Client: The target is a GP-PDE domain-containing protein from an Actinomycetes bacterium: MLDWRAPVLENARKASELGLQAIHPHFLTVDQAVMDQAHAWGLAVNVWTVNKAEDINSMLDMGADTIITDDPALGLQELAKRS

The starting binder is a nanobody: QVQLVESGGGLVQAGGSLRLSCAASGRTLSLLLMGWFRQAQGKEREFVATILMNRGTLYYTNSVKGRFTISRDDATNTVYLQMNSLKPEDTAIYYCAAAEPHDYMRYDYAGDYNYWGQGTQVTVSS

In silico complex, binder last:
Amino acid sequence: MLDWRAPVLENARKASELGLQAIHPHFLTVDQAVMDQAHAWGLAVNVWTVNKAEDINSMLDMGADTIITDDPALGLQELAKRS
Amino acid sequence: QVQLVESGGGLVQAGGSLRLSCAASGRTLSLLLMGWFRQAQGKEREFVATILMNRGTLYYTNSVKGRFTISRDDATNTVYLQMNSLKPEDTAIYYCAAAEPHDYMRYDYAGDYNYWGQGTQVTVSS
Repeated sequence: MLDWRAPVLENARKASELGLQAIHPHFLTVDQAVMDQAHAWGLAVNVWTVNKAEDINSMLDMGADTIITDDPALGLQELAKRS
Repeated sequence: QVQLVESGGGLVQAGGSLRLSCAASGRTLSLLLMGWFRQAQGKEREFVATILMNRGTLYYTNSVKGRFTISRDDATNTVYLQMNSLKPEDTAIYYCAAAEPHDYMRYDYAGDYNYWGQGTQVTVSS
């Protein structure tokens, strides 16, 4: 049983059934299984609020579609390193 | 409903080591974060270390990186804090804390943790 996954997966399932194009989960609730399932349902995953370099890179590694951050300069720096 | 019980505190000389334990009981599969805060006399509780249960990610405050290691034993629902190279400034009451998933959750903010132990005193003498 994965209790800590259930709320975010339920929100993703409902968003897909309603025809929405994205979910906006708190980044701590997202792991690779949640990311993969949301994408399989055709949803973009836009995570918030990601303010540390290692967390930004973790979300990007998992395939997050948008990183919402209070520190956009850090976000751009980390993106530049990945090219 | 979750109960947390800390153990392992005590008096140790600077440079020494202690291992704190936090045994969790109750509905422990609901927890997303489990970790440690500390409170020195006259100061606010401060974040020390936590484990993100869904990914296994370890988070540490900067002043303990390289000296403290947080770990877990899923078989016993126990989280440990191995504290090496202890300094007098590490003297504090150490609290185990745990959180269920919720909106606006921050891993380094005490107010977002909804379960707390009673605390165990760590005193580091010079």

How does it sit?

Consultant: All structures and binding effects here are computed predictions, not measurements. Numbering is sequential along each chain, not an antibody scheme.

The binder's Leu32, Leu52, Met105 and Tyr107 gather around target Leu28, while its Leu32, Asn54 and Pro101 lie against target Trp4. Binder Asn54 and Arg55 hydrogen-bond to the backbone of the Leu28 loop, and binder Tyr59 to target Asp55.

Client: What happens to affinity with L52Y and Y107H, which replace two side chains resting on target Leu28?

Consultant: Predicted affinity falls sharply, and the mutant has no reliable pose. A bulkier tyrosine and a more polar histidine may both fit poorly around that leucine, but their effects can't be separated.

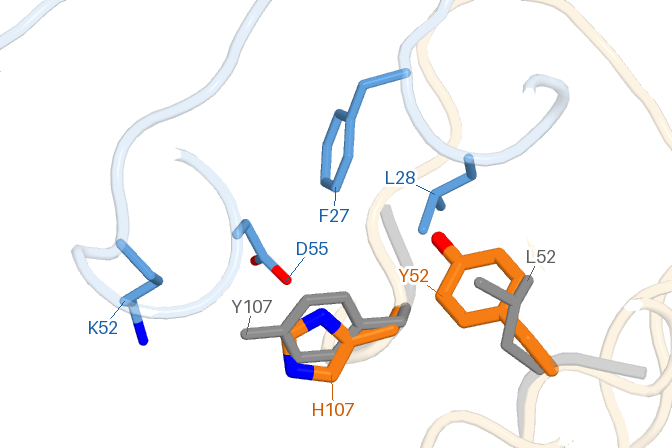
L52Y and Y107H are laid onto the parent's pose, with old side chains gray, new ones orange, and target Phe27, Leu28, Lys52 and Asp55 blue. In every panel, a dashed line is a polar contact in that particular model; the description keeps to bonds found in a majority of the models.

Client: Could L29N, L52N and N54T together boost binding?

Consultant: Binder Leu29 grazes target Asp3 and Trp4, Leu52 rests on Leu28, and Asn54 touches Trp4 and bonds to Leu28's backbone. Replacing all three is predicted to reduce binding greatly. No clear pose emerges, perhaps because this combination loosens CDR2's hold.

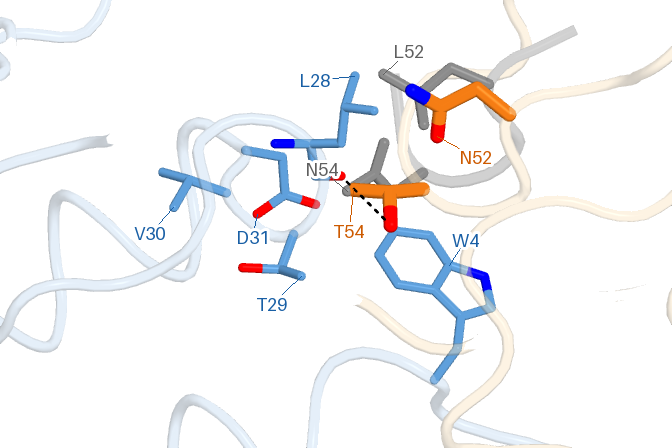
N54T and L52N appear with target Trp4 and Leu28 through Asp31.

Client: Binder Arg106 has no steady target contact. Give me a call on R106F: keep, cut, or indifferent?

Consultant: Cut; modelled binding is far worse, and the placement becomes uncertain. The contacts don't explain this.

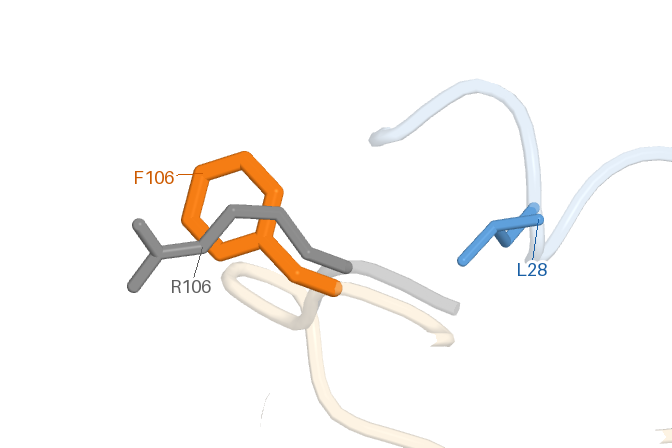
R106F is shown with target Leu28.

Client: What would you expect from L29I with M105I? Binder Leu29 brushes target Asp3 and Trp4, while Met105 touches target Leu28 and bonds through its own backbone to His26.

Consultant: Binding is expected to be much weaker, with no dependable pose. Isoleucine branches near the backbone and might disturb CDR3 where methionine fits, though either mutation could be responsible.

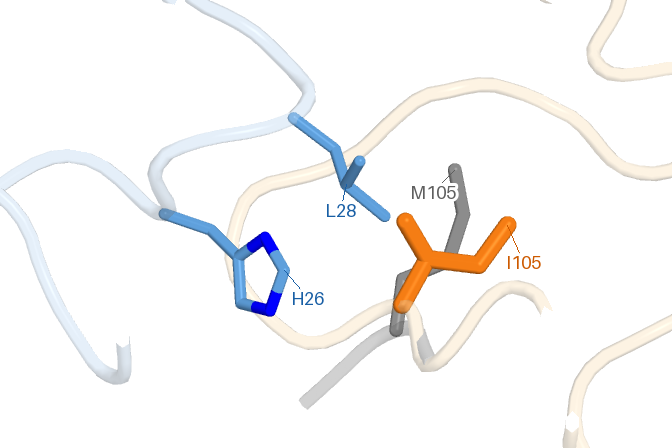
M105I is laid onto the parent's pose beside target His26 and Leu28.

Client: Should N54S go into affinity maturation? The binder's asparagine meets target Trp4 and bonds to Leu28's backbone.

Consultant: No; it seems to undermine predicted binding, and the pose is unresolved. Serine may be too short to preserve those contacts.

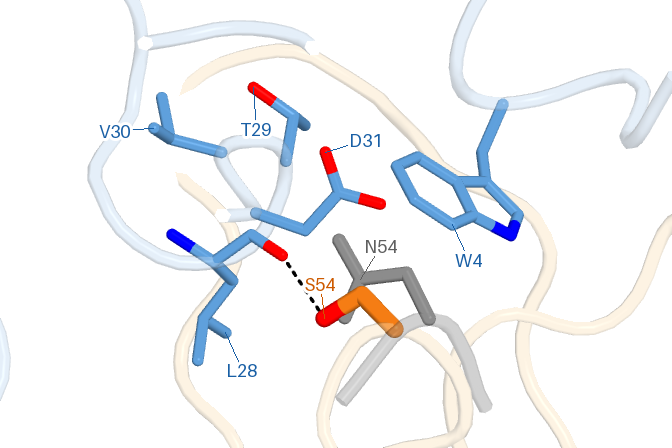
N54S appears with target Trp4 and Leu28 through Asp31.

Client: Binder Tyr104 lies against target Trp48. Does Y104S give better affinity than the parent has?

Consultant: No, computed affinity is about equal. Serine only skims Trp48, suggesting that the aromatic contact contributes little. The parent stays.

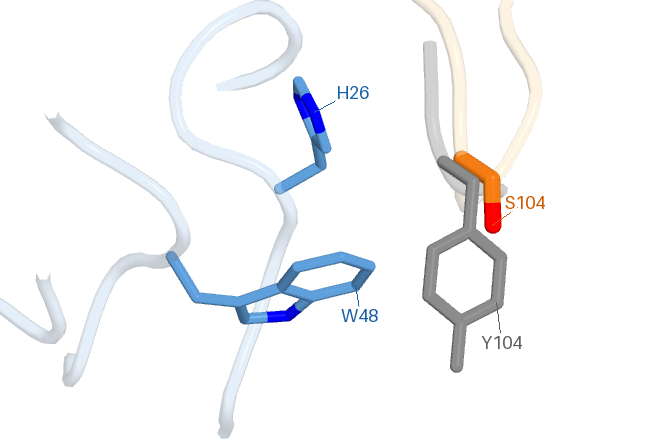
Y104S is shown with target His26 and Trp48.

Client: What happens to affinity with R55Q and Y107W?

Consultant: Binder Arg55 bonds to the backbone of target Phe27 and Val30 and touches Asp31 and Met62; Tyr107 rests on target Leu28. Predicted affinity falls steeply on replacing them, leaving no credible pose. Glutamine's shorter reach or tryptophan's bulk could be the cause.

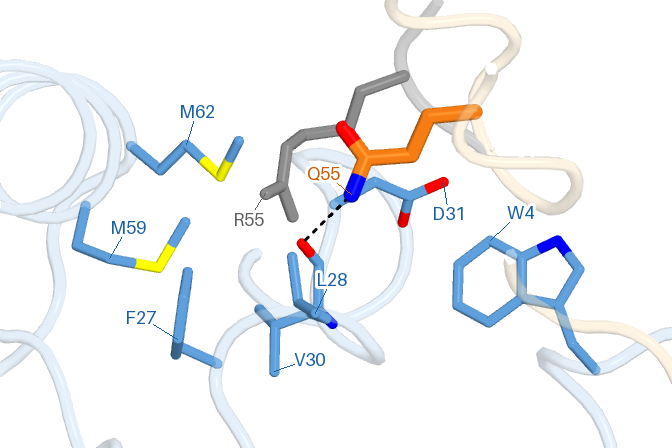
R55Q appears with target residues including Phe27, Val30, Asp31 and Met62.

Client: Could L29K boost binding, given that the binder's leucine only grazes target Asp3 and Trp4?

Consultant: No, predicted binding stays level, so it isn't carried forward. Lysine grazes the same residues without forming a salt bridge to Asp3, so this position looks peripheral in the present pose.

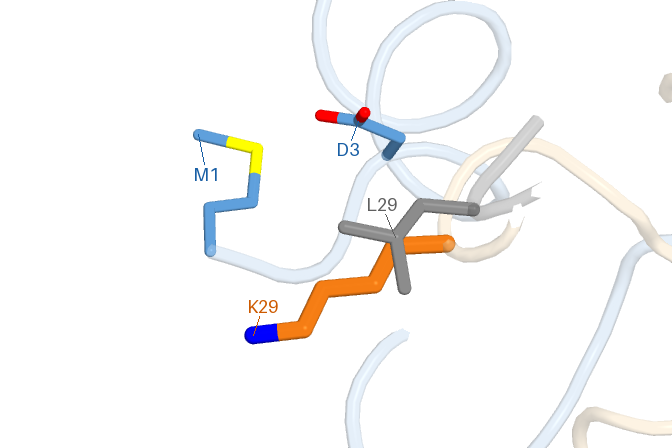
L29K is shown with target Met1 and Asp3.

Client: Keep, cut, or indifferent on L32Y with D108T? Binder Leu32 nestles against target Trp4, Leu28 and Thr29, and Asp108 just reaches target Lys52.

Consultant: Cut; modelled binding worsens greatly, with no settled pose. Tyrosine may overfill the space between Trp4 and Leu28, although losing the aspartate's charge could also matter.

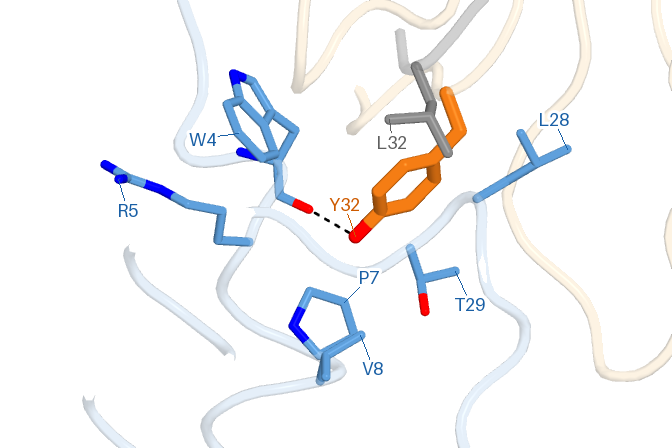
L32Y appears with target residues including Trp4, Leu28 and Thr29.

Client: Binder Arg27 makes no lasting contact. What would you expect R27K to do, if anything?

Consultant: Probably nothing to predicted binding. Lysine keeps the positive charge and likewise stays off the target, so the parent is retained.

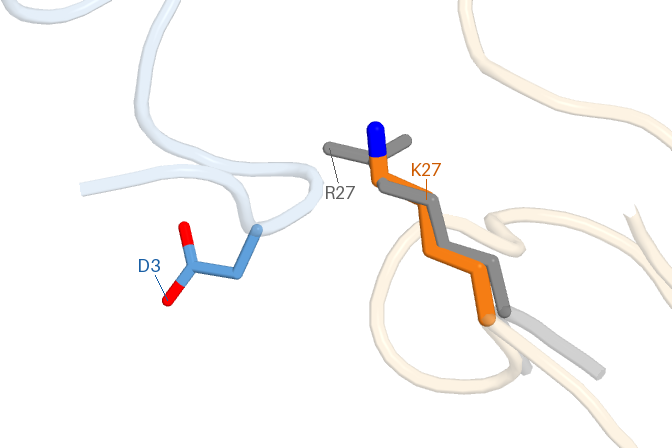
R27K is shown with target Asp3.

Client: Should Y107V go into maturation? It removes the binder's ring from beside target Leu28.

Consultant: No; it is predicted to undermine binding, and no trustworthy pose remains. Valine is hydrophobic but may lack the reach and flat face of tyrosine.

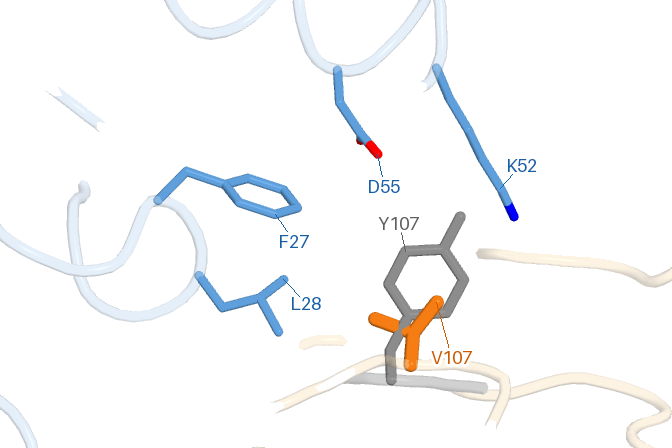
Y107V appears with target Phe27, Leu28, Lys52 and Asp55.

Client: Does Y104P, replacing the tyrosine against target Trp48, give better affinity than the parent has?

Consultant: No, computed affinity is poorer, and the pose is uncertain. Since serine is tolerated here, proline's constraint on the CDR3 backbone is a likelier cause than the missing ring.

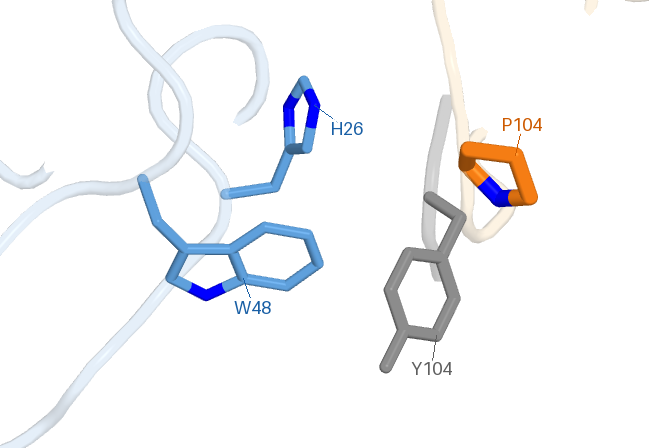
Y104P is shown with target His26 and Trp48.

Client: What happens to affinity with L52N, N54T and R55I? Between them, the old residues touch target Trp4, Leu28, Asp31 and Met62 and bond to the backbone of Phe27, Leu28 and Val30.

Consultant: Predicted affinity rises, and this mutant becomes the parent. The pose shifts. Binder Asn52 bonds to target Leu28's backbone, Thr54 bonds to the backbone of target Leu2 and Trp4 while lying along Asp3 to Arg5, and Ile55 fits against target Arg5, Thr29, Val30 and Asp31.

Elsewhere, binder Leu29 and Ser30 gain backbone hydrogen bonds to target Leu2 and Trp4, and Met53 meets target Met1. Binder Tyr59 leaves target Asp55, and Tyr104 leaves Trp48.

The gain plausibly comes from engaging the target's N-terminal stretch. L52N and N54T fare badly alongside L29N with Arg55 present, so exchanging that long, charged residue for a compact hydrophobic one may permit the shift, though R55I is never tested alone.

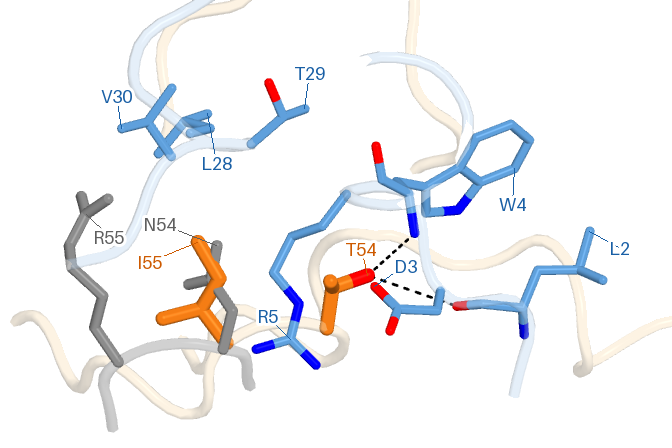
R55I and N54T appear with target Leu2 through Arg5 and Leu28 through Val30.

Client: Binder Leu31 lightly brushes target Met1 and Trp4. Could L31M boost binding?

Consultant: No, predicted binding drops heavily, with no convincing pose. Such faint contacts don't account for that; the leucine may help shape CDR1.

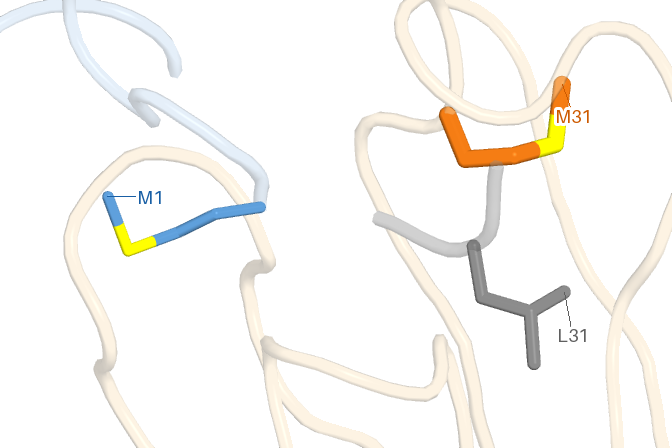
L31M is shown with target Met1.

Client: What is your call on S30E with Y59W? Binder Ser30's backbone bonds to target Trp4, and Tyr59 now rests on target Leu28.

Consultant: Cut; modelled binding is far worse, and the mutant can't be placed reliably. Added charge near Trp4 or a larger ring against Leu28 might spoil the fit.

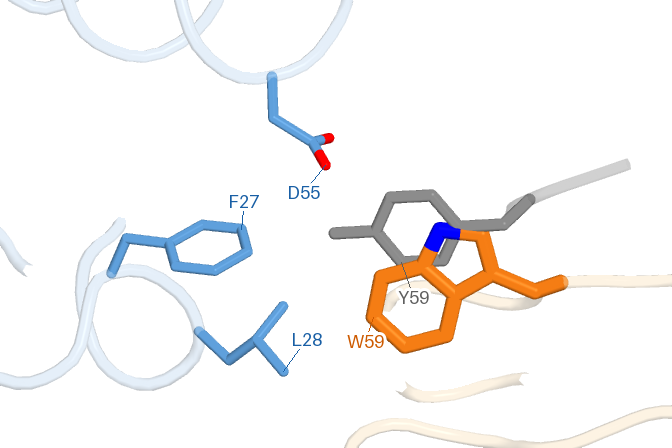
Y59W appears with target Phe27, Leu28 and Asp55.

Client: What would you expect L29N and Y104S to do?

Consultant: In this parent, binder Leu29 touches target Met1 and pairs backbone to backbone with Leu2, while Tyr104 meets target Thr49 and bonds to Asp70. The mutations are expected to strengthen binding, and both are carried forward.

Asn29 keeps the backbone bond, Ser104 has no steady contact, and binder Met105 gains packing against target His26. A smaller residue at 104 may let its neighbour settle, but neither mutation is isolated in this pose.

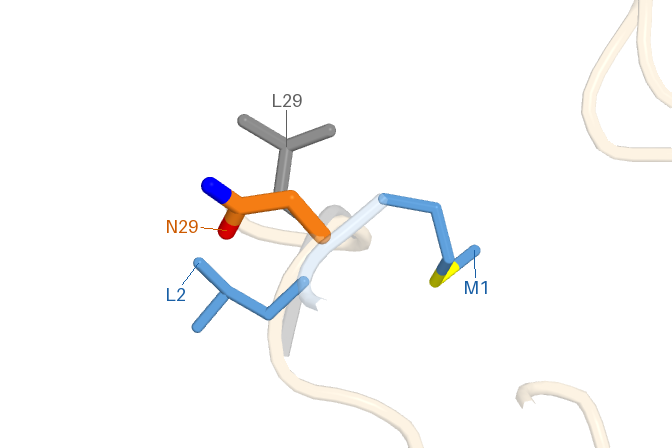
L29N is shown with target Met1 and Leu2.

Client: Should A99L go into maturation? Binder Ala99 has no consistent target contact.

Consultant: Yes; it seems to boost predicted binding, making this the new parent. Leucine also stays off the target, and binder Met105 loses its backbone bond to target His26, so contacts don't explain the gain. The larger side chain might brace CDR3 internally.

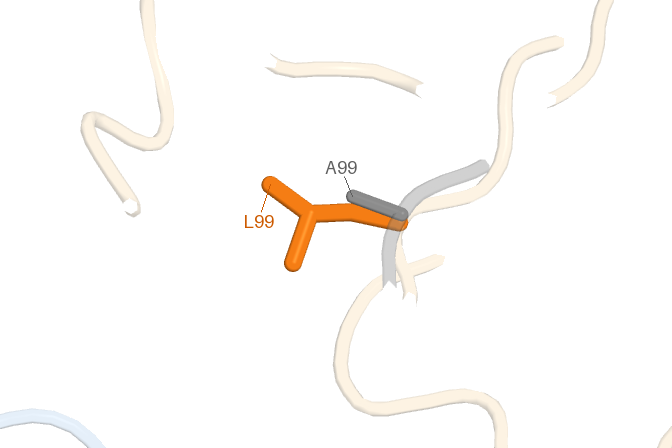
A99L is shown with no target residue close enough to draw.

Client: Does N29H with Y59V give better affinity than that parent has? There, binder Asn29 touches target Met1 and bonds to Leu2's backbone, and Tyr59 lies on target Leu28.

Consultant: No, computed affinity is far poorer. His29 touches Leu2 without the backbone bond, and Val59 loses steady contact. Binder Thr54 gains packing on target Trp4, but Ser30 loses its bond to Trp4, and Ile55 slips off target Thr29 and Val30. Both target loops seem less well held, and either mutation could contribute.

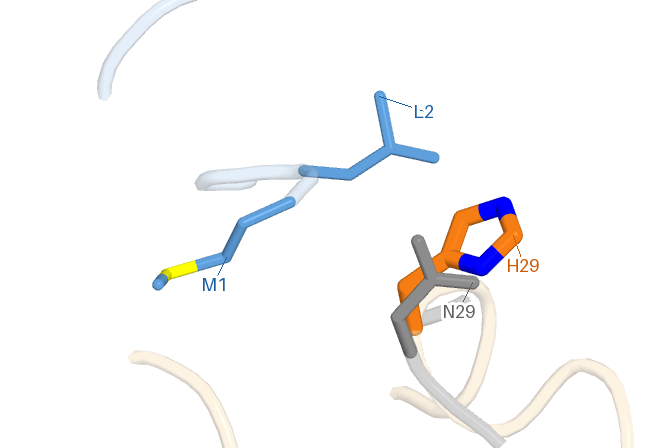
N29H appears with target Met1 and Leu2.

Client: Which design is best overall?

Consultant: The one carrying L29N, L52N, N54T, R55I, A99L and Y104S: QVQLVESGGGLVQAGGSLRLSCAASGRTNSLLLMGWFRQAQGKEREFVATINMTIGTLYYTNSVKGRFTISRDDATNTVYLQMNSLKPEDTAIYYCAALEPHDSMRYDYAGDYNYWGQGTQVTVSS

It is predicted to bind far better than the starting design, with a confidently modelled interface.

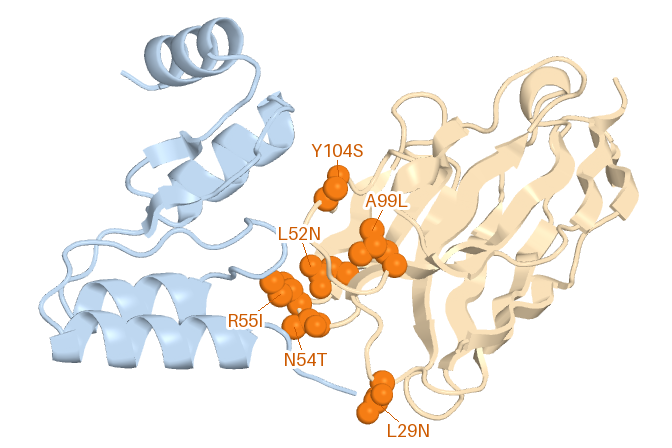
The whole final complex shows the target in pale blue, the binder in pale orange, and side chains that differ from the start as orange spheres.

Client: What does this target want from a binder?

Consultant: The predictions favor hydrophobic cover for target Trp4 and Leu28, surrounded by hydrogen bonds to their loops. Binder Leu32 spans both, with Pro101 on Trp4 and Tyr59 on Leu28. In CDR1, the backbones of Asn29 and Ser30 hold target Leu2 and Trp4.

In CDR2 they favor a set introduced together: an amide at 52 for target Leu28's backbone, threonine at 54 against Asp3 and Arg5, and a branched hydrophobic residue at 55 between the loops. Binder Met53 covers target Met1.

In CDR3 they favor leucine at 99 and allow a small serine at 104. Binder Met105 meets target His26, while Tyr107 lies against target Phe27 and Lys52 and bonds to Asp55. Salt bridges join binder Asp108 to target Lys52 and framework Lys65 to target Glu54.

The single mutations argue against methionine at binder position 31, serine at 54, proline at 104, phenylalanine at 106 and valine at 107. Larger rings at 32, 52, 59 and 107 look unfavorable too, though only tested in combinations. These preferences may depend on the pose, since mutations that lower predicted binding in one combination can belong to a better design in another.